# Varying a nanobody against a Pop8-like protein

The target was a ribonucleases P/MRP subunit Pop8-like domain-containing protein from Agaricomycetidae.

Target sequence: MLKSNHHYLHLALQPRVPGALSIRQSIHEALLESFGITGGSIHLDVLWVSDDGSEIVLRVDPQDASNVLAAATVSSSPKMQLIKESPFLPSLLSRDVIF

Starting nanobody (VHH): EVQLVESGGGLVQPGRSLTLSCAASGFSVEYSLLGWYRQAPGKQRELVAAILDDIGRYADSVKGRFTISRDNAKNSIYLQMNSLRPEDTALYYCARDRTLRLDEIPDVWGQGTQVTVSS

Predicted structure:
Amino acid sequence: MLKSNHHYLHLALQPRVPGALSIRQSIHEALLESFGITGGSIHLDVLWVSDDGSEIVLRVDPQDASNVLAAATVSSSPKMQLIKESPFLPSLLSRDVIF
Amino acid sequence: EVQLVESGGGLVQPGRSLTLSCAASGFSVEYSLLGWYRQAPGKQRELVAAILDDIGRYADSVKGRFTISRDNAKNSIYLQMNSLRPEDTALYYCARDRTLRLDEIPDVWGQGTQVTVSS
């Protein structure tokens, strides 16, 4: 009955961006560069940041996921590469349940 | 300085409940993959539960009995342990994973809190 209202993107960043607020701002600016005012209206939640600022996980509305991913693949400030995407956050956390 | 401090362990009877707490300092739990691990005497340390955002993952041996949660305002995570069994007796650690993979070796560990389940 309930469906996912979210899409999750695991991205690598080059250069590294320290801190969650700086990362949000940098990605927001990349979306503005790619899509103008429409990109600036896209809502991004940062859910995880690696300790060195080189990787993140974002949550976006499913309707925006294609545009965010397109901006990420063409952006150079920061340069962003998709590692994995999913409508379910748990699928990003492991290849297996490893103990 | 990055630090994790566990509390809430103790001696309890089988079938009872405990809540473990883990307070973080030096980083935000909000943007971190955190987990509870346990090590019984003579056994390897094992993942019990992990949390990112509000989504928990659990070892099969504890599914339905344990619940991991997070409180961003207190910069803490918790492990609610219900229906405790003697097999749950272990030293319980809070830890932060360096990556999104639930690898065996997180980069930050607490000192541990002992849970003993015995009649």
């Amino acid at each position: 009955m309930l469906k996912s209202n979210h899409h999750y993107l695991h991205l690598a960043l080059q250069p590294r961006v320290p801190g969650a607020l700086s990362i949000r701002q940098s990605i927001h600016e990349a979306l503005l560069e790619s899509f103008g005012i429409t990109g600036g209206s896209i809502h991004l939640d940062v859910l995880w940041v690696s300790d060195d600022g080189s990787e993140i996980v974002l949550r976006v509305d499913p309707q925006d996921a294609s545009n965010v991913l397109a901006a990420a693949t063409v952006s150079s400030s920061p340069k962003m590469q998709l590692i994995k995407e999913s409508p379910f956050l748990p699928s990003l956390l492991s290849r297996d349940v490893i103990f | 300085e990055v630090q994790l401090v566990e509390s809430g362990g103790g001696l309890v009877q089988p079938g009872r409940s405990l809540t473990l707490s883990c307070a973080a300092s030096g980083f935000s739990v909000e943007y971190s993959l955190l987990g509870w691990y346990r090590q019984a005497p003579g056994k390897q340390r094992e993942l019990v539960a992990a949390i990112l955002d509000d989504i928990g993952r659990y070892a099969d041996s504890v599914k339905g009995r344990f619940t991991i949660s997070r409180d961003n305002a207190k910069n803490s995570i918790y492990l609610q342990m219900n229906s405790l069994r003697p097999e749950d007796t272990a030293l319980y650690y809070c830890a932060r994973d360096r990556t999104l993979r639930l690898d065996e070796i997180p980069d930050v560990w607490g000192q541990g809190t002992q849970v003993t389940v015995s009649s």

Residues are numbered sequentially along each chain, not by an antibody convention. Structures and outcomes alike were computed, so every verdict rests on prediction rather than experiment.

The site combined target strand residues, including H10, V46 to V49, V57 and R59, with helical L89, P90 and L92 and neighbouring loops. The nanobody's three binding loops, CDR1 to CDR3, all reached this largely hydrophobic surface, and binder D53 and R96 formed salt bridges with target R59 and D51, respectively. Each mutant was made from and compared with the current lead, initially the starting design.

## 1. L102F

The CDR3 mutation L102F lowered predicted affinity. Leucine had only grazed target L93, and the phenylalanine mutant could not be placed reliably. The rigid ring may have been hard to accommodate, although so faint a contact explains little.

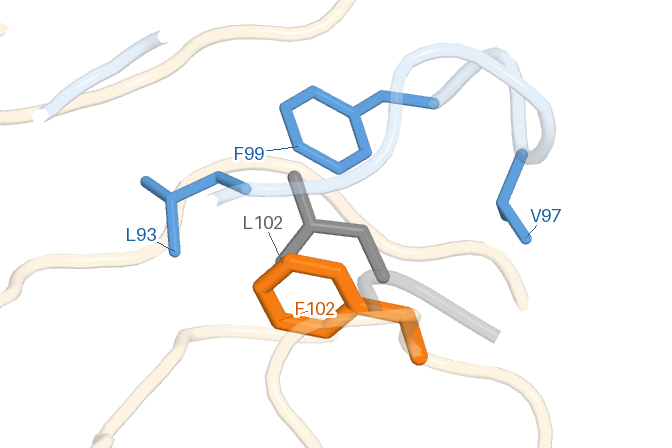
L102F beside target L93, V97 and F99, with the old side chain gray, the new one orange and target residues blue. The close-ups each come from a single predicted structure, whose polar contacts are dashed; the discussion ignores those that don't recur across predictions.

## 2. R101N

With R101N in CDR3, predicted binding was essentially unchanged. Arginine had no persistent partner, whereas asparagine brushed target S94, and binder L102 settled against target L93. These additions brought no clear advantage, so the starting design remained the lead.

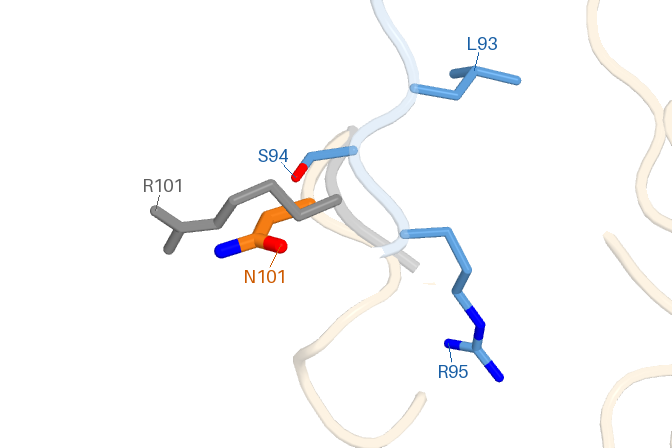
R101N near target L93, S94 and R95.

## 3. Y31V and L52Y

Combining Y31V in CDR1 with L52Y in CDR2 made the modelled interaction far weaker. Binder Y31 had rested against target A20 and V46, with a backbone hydrogen bond to V49, while binder L52 lay against target W48, L89 and L93. No dependable pose emerged. Valine may have covered too little surface, or tyrosine may have crowded leucine's place.

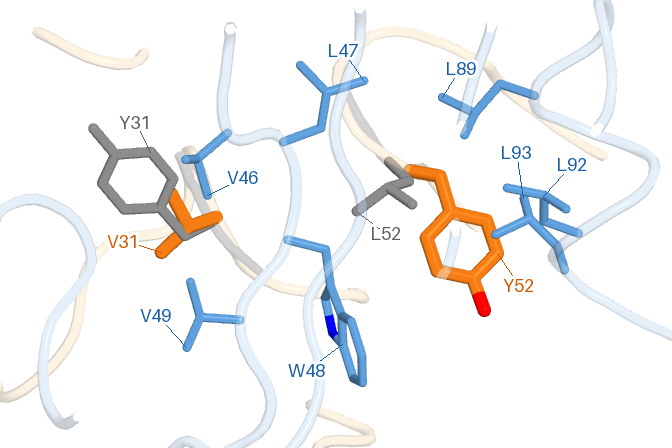
Y31V and L52Y overlaid on the lead's pose, with target V46 to V49, L89, L92 and L93.

## 4. S32M

The CDR1 mutant S32M ranked worse. Serine had made glancing contact with target L47 and W48, and methionine left the binding arrangement uncertain. A lightly contacting residue can still have little space around it, which may explain the cost of a longer side chain.

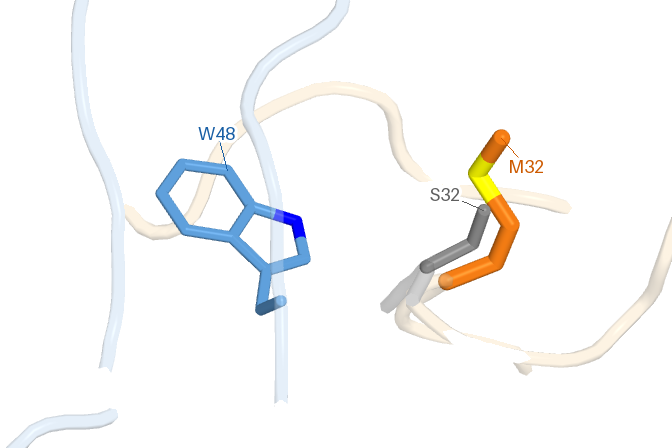
S32M next to target W48.

## 5. S32L and L52T

Predicted affinity fell sharply when S32L was paired with L52T. The first enlarged the serine beside target L47 and W48, and the second put a shorter, more polar residue where leucine had met target W48, L89 and L93. Crowding and lost hydrophobic contact were both plausible, but there was no trustworthy structure to examine.

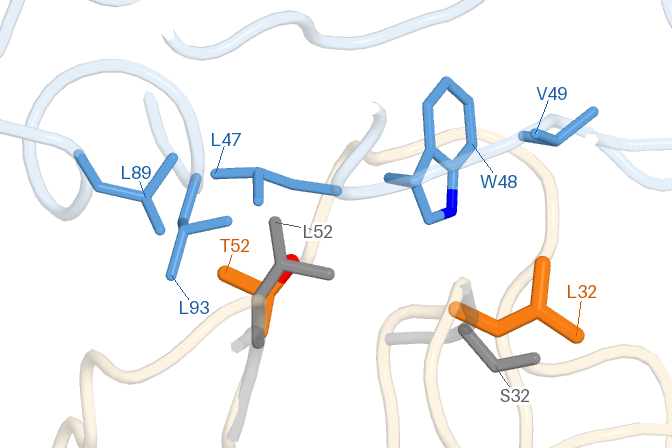
S32L and L52T superimposed on the lead's pose, among target L47, W48, V49, L89 and L93.

## 6. R101K

The CDR3 mutation R101K left predicted affinity about level. Lysine kept the positive charge and leaned on target S94, where arginine had held no stable contact. An added contact again proved insufficient to displace the lead.

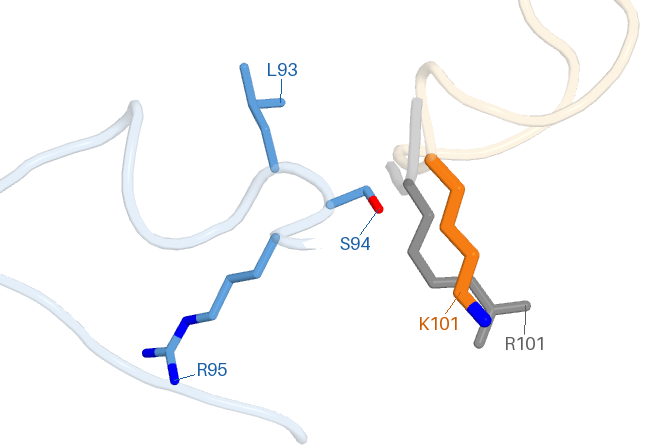
R101K alongside target L93, S94 and R95.

## 7. S32T and L100R

Together, S32T in CDR1 and L100R in CDR3 greatly reduced predicted binding. Binder L100 had nestled among target H10, W48, V57 and L93, and the mutant had no convincing pose. Burying a charge there would probably be costly, though threonine's extra methyl group near target L47 and W48 could also have contributed.

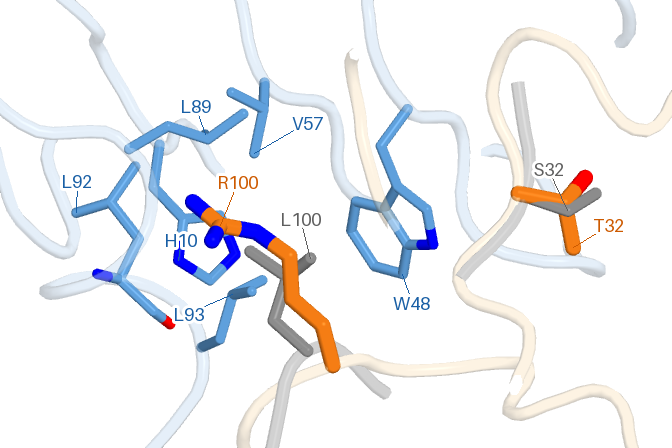
S32T and L100R laid over the lead's pose, with target H10, W48, V57, L89, L92 and L93.

## 8. I55Y and D97F

Predicted affinity rose with I55Y in CDR2 and D97F in CDR3, and this mutant became the current lead. Isoleucine had contacted target L89 and P90, whereas tyrosine lay against P90 alone. Neither residue at binder position 97 had a lasting target contact. Elsewhere, binder R101 gained contact with target S94, and binder L52 lost its contact with target L93.

Aromatic rings often sit well against proline, and replacing the aspartate may have altered CDR3's shape or electrostatics. Neither mutation was tested alone, so the gain belongs to the pair.

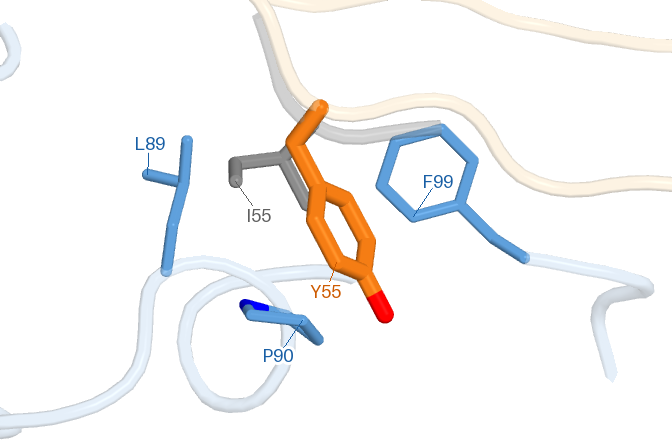
I55Y with target L89, P90 and F99.

## 9. D107G

Adding D107G in CDR3 strengthened the modelled interaction, and the mutation was carried forward. The aspartate had been close to target D51, another negative charge. Glycine made no consistent contact itself, but binder R98 gained a backbone-to-backbone hydrogen bond with target D51, and binder L100 reached target L92. Relief of repulsion is a likely explanation, perhaps helped by glycine's flexibility.

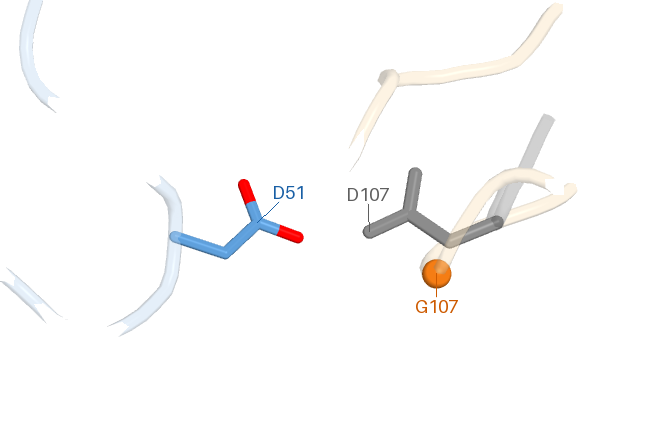
D107G and target D51.

## 10. R101N

On the lead carrying I55Y, D97F and D107G, R101N improved predicted binding and was kept. Arginine had been resting against target S94, while asparagine only skimmed S94 and R95. The gains appeared elsewhere: binder L102 formed a backbone hydrogen bond with target S94, binder D103 met target R95, and binder L33 met target L93.

The smaller, neutral residue may have let CDR3 lie closer to this positively charged part of the target loop. The same mutation had made no clear difference in mutant 2, so its value depended on the surrounding sequence.

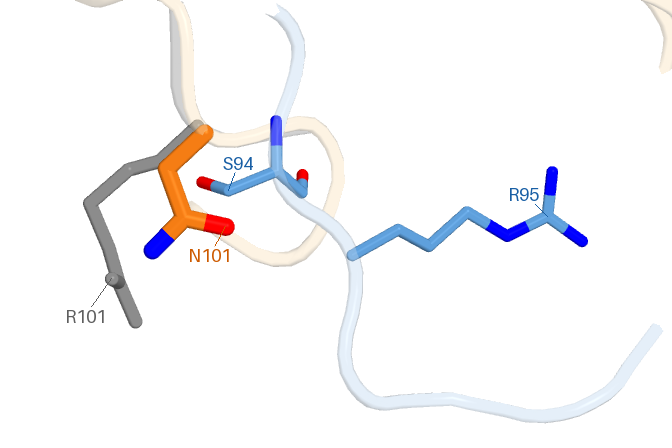
R101N beside target S94 and R95.

## 11. S32I

The CDR1 mutant S32I ranked far worse than the new lead. Isoleucine retained serine's faint contacts with target L47 and W48 and added one with V49, which does not explain so large a loss. As with the other replacements for S32, extra bulk may have disturbed the loop.

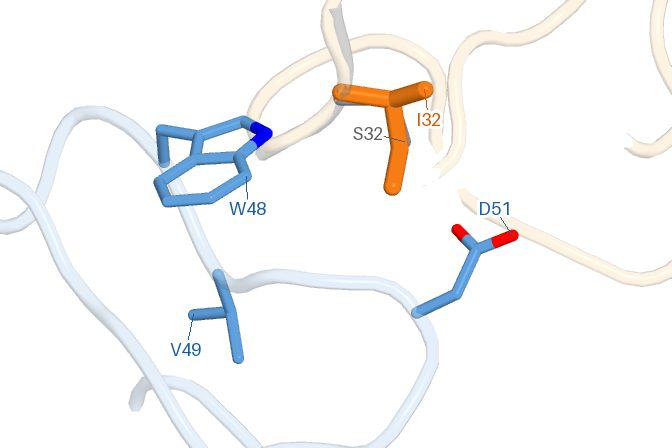
S32I near target W48, V49 and D51.

## 12. T99V and L102D

Predicted affinity was much lower with the CDR3 pair T99V and L102D. Binder T99 had lightly touched target W48, while binder L102 had contacted target R95 and hydrogen-bonded to the S94 backbone. The mutant's placement was unresolved. Although aspartate might seem a good partner for arginine, losing leucine's shape or threonine's hydroxyl may have unsettled CDR3.

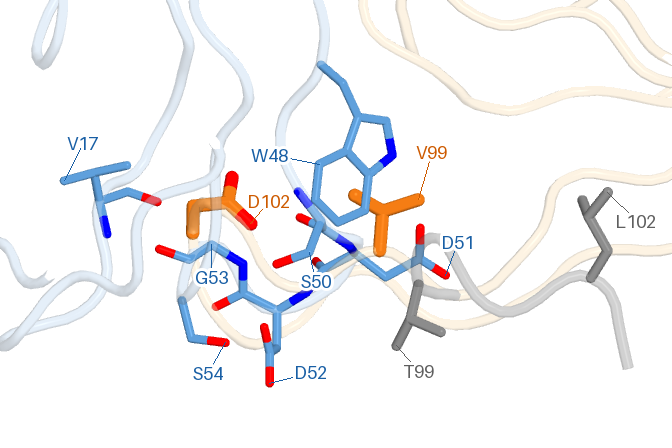
T99V and L102D mapped onto the lead's pose, with target V17, W48 and S50 to S54.

## 13. Y58I

Y58I in CDR2 made little difference to predicted binding and was not adopted. Both side chains only just reached target F99, suggesting a peripheral position. Binder D103 lost its packing and hydrogen bond with target V97 at no evident cost.

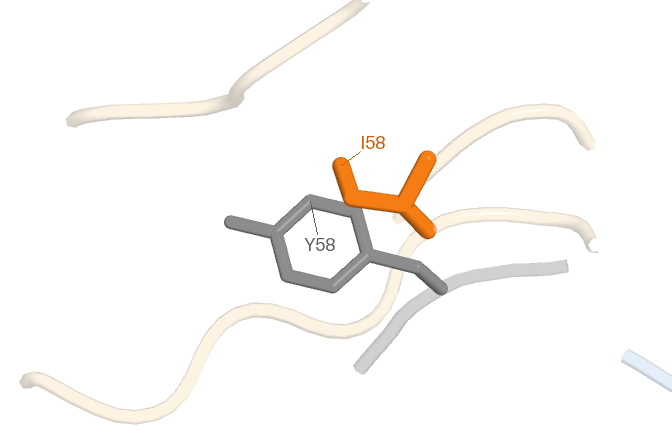
Y58I, with no target residue near enough to be drawn.

## 14. L52W and N101T

The modelled interaction weakened greatly with L52W in CDR2 and N101T in CDR3. Tryptophan kept leucine's contacts with target W48 and L89, added V57, L92 and L93, and hydrogen-bonded to the target L47 backbone. Threonine formed a hydrogen bond with target S94.

However, binder L33 lost target L93, binder L100 lost target L92, and the bond between binder R98 and target D51 disappeared. The large ring may have gained its contacts by displacing other parts of the interface, although N101T could share the responsibility.

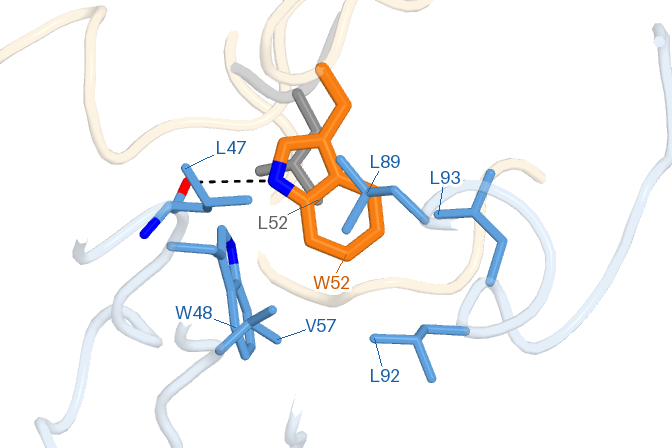
L52W among target L47, W48, V57, L89, L92 and L93.

## 15. L100K

L100K in CDR3 caused a steep fall in predicted affinity. Lysine still lay against target H10, W48 and L92 and hydrogen-bonded to the L92 backbone, but leucine's contact with target L93 and backbone bond with S94 were gone. Binder L33 and D103 also lost contacts. One new hydrogen bond probably could not repay the cost of putting a charge in hydrophobic surroundings.

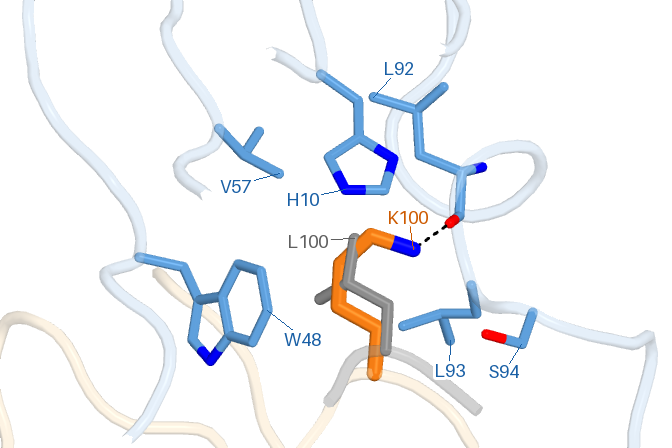
L100K with target H10, W48, V57 and L92 to S94.

## 16. Y31R and L52E

The mutant carrying Y31R in CDR1 and L52E in CDR2 ranked far worse. Tyrosine had covered target A20 and V46, and leucine had met target W48 and L89. No reliable complex was obtained. Both mutations brought charge to nonpolar patches, so either could have been responsible.

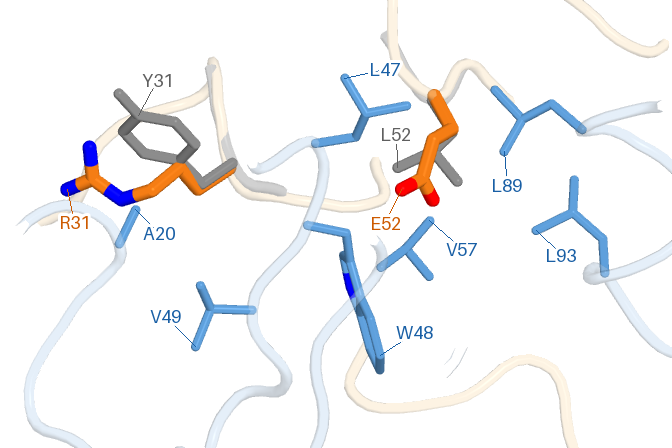
Y31R and L52E overlaid on the lead's pose, with target A20, L47 to V49, V57, L89 and L93.

## 17. D103S

Predicted binding held roughly steady with D103S in CDR3, and the lead was retained. Aspartate had lain along target R95, D96 and V97, hydrogen-bonding to the backbones of the last two. Serine kept only the packing against V97, and binder L102 lost its bond to target S94. Removing a negative charge beside target D96 may have offset these losses.

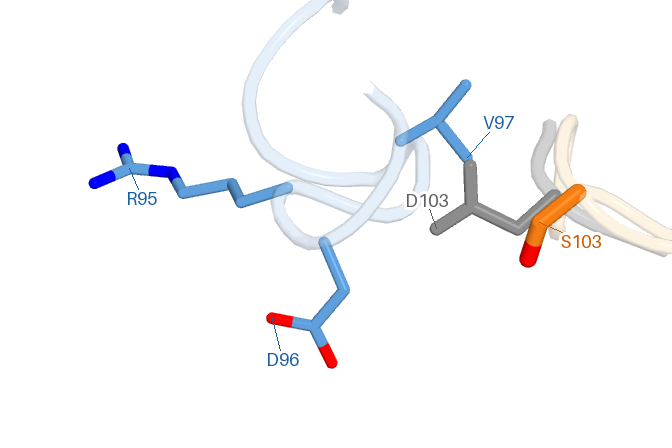
D103S alongside target R95, D96 and V97.

## 18. L100W

With L100W in CDR3, predicted affinity was far lower. Tryptophan reached target V57 and L89 but gave up H10 and the backbone bond with S94. Binder Y31 also left target A20, V46 and V49 for L47, R59 and L89. Such a change in another loop suggests that the bulky ring shifted how the nanobody sat.

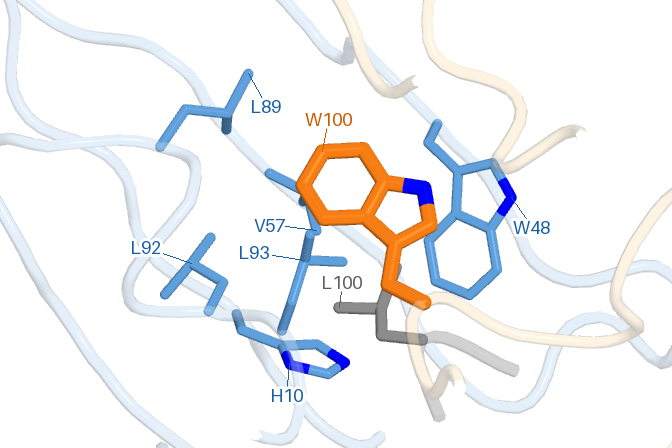
L100W among target H10, W48, V57, L89, L92 and L93.

## 19. E30D and Y55K

Pairing E30D in CDR1 with Y55K in CDR2 reduced predicted binding severely. Glutamate had been in marginal contact with target L47, and tyrosine had rested on target P90. The mutant could not be positioned with confidence. Loss of the ring against proline is a plausible cause, but the shorter acid may also have mattered.

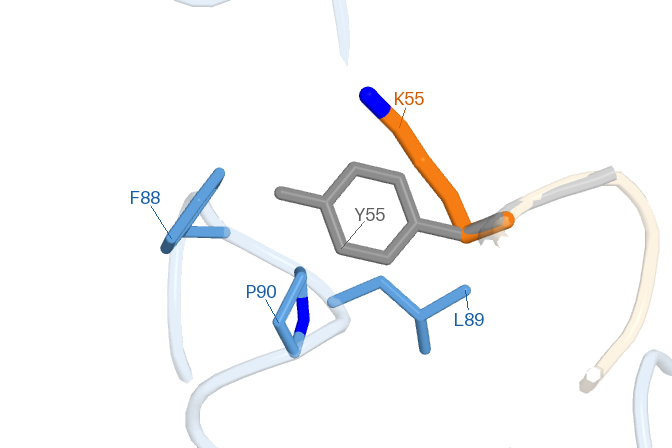
Y55K superimposed on the lead's pose, beside target F88, L89 and P90.

## The final design and what the target favors

The best design was mutant 10, carrying I55Y, D97F, R101N and D107G. It ranked far better than the start, and its interface was predicted with moderate confidence.

Final sequence: EVQLVESGGGLVQPGRSLTLSCAASGFSVEYSLLGWYRQAPGKQRELVAAILDDYGRYADSVKGRFTISRDNAKNSIYLQMNSLRPEDTALYYCARFRTLNLDEIPGVWGQGTQVTVSS

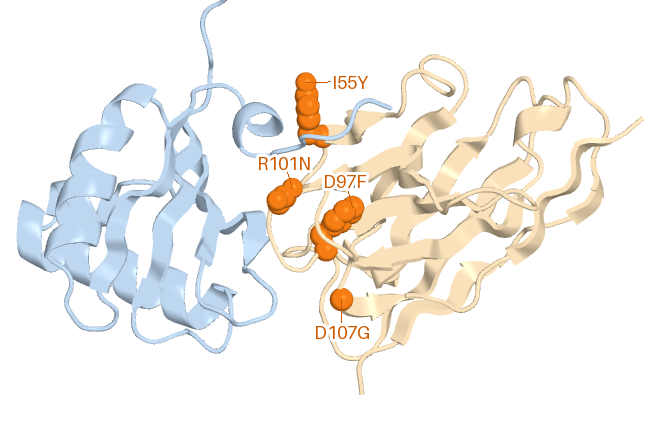
The final complex, with the target pale blue, the binder pale orange and side chains that differ from the start as orange spheres.

The predictions favor medium-sized hydrophobic side chains around target W48, supplied by binder L52 and L100, and a small serine at binder position 32. Binder Y31 against target A20 and V46, and binder Y55 against target P90, added aromatic contacts, although positions 31, 52 and 55 were varied only in double mutants. The salt bridges from binder D53 and R96 persisted but were never tested.

In CDR3, the predictions favor glycine over an acid at position 107, near target D51. With the other retained mutations present, they also favor asparagine at 101, beside a leucine at 102 whose backbone pairs with target S94. Binder positions 58 and 103 each tolerated the one replacement tried. The changes to avoid, by these predictions, are added bulk at position 32 and charged or oversized side chains in the hydrophobic centre, even when they make new contacts.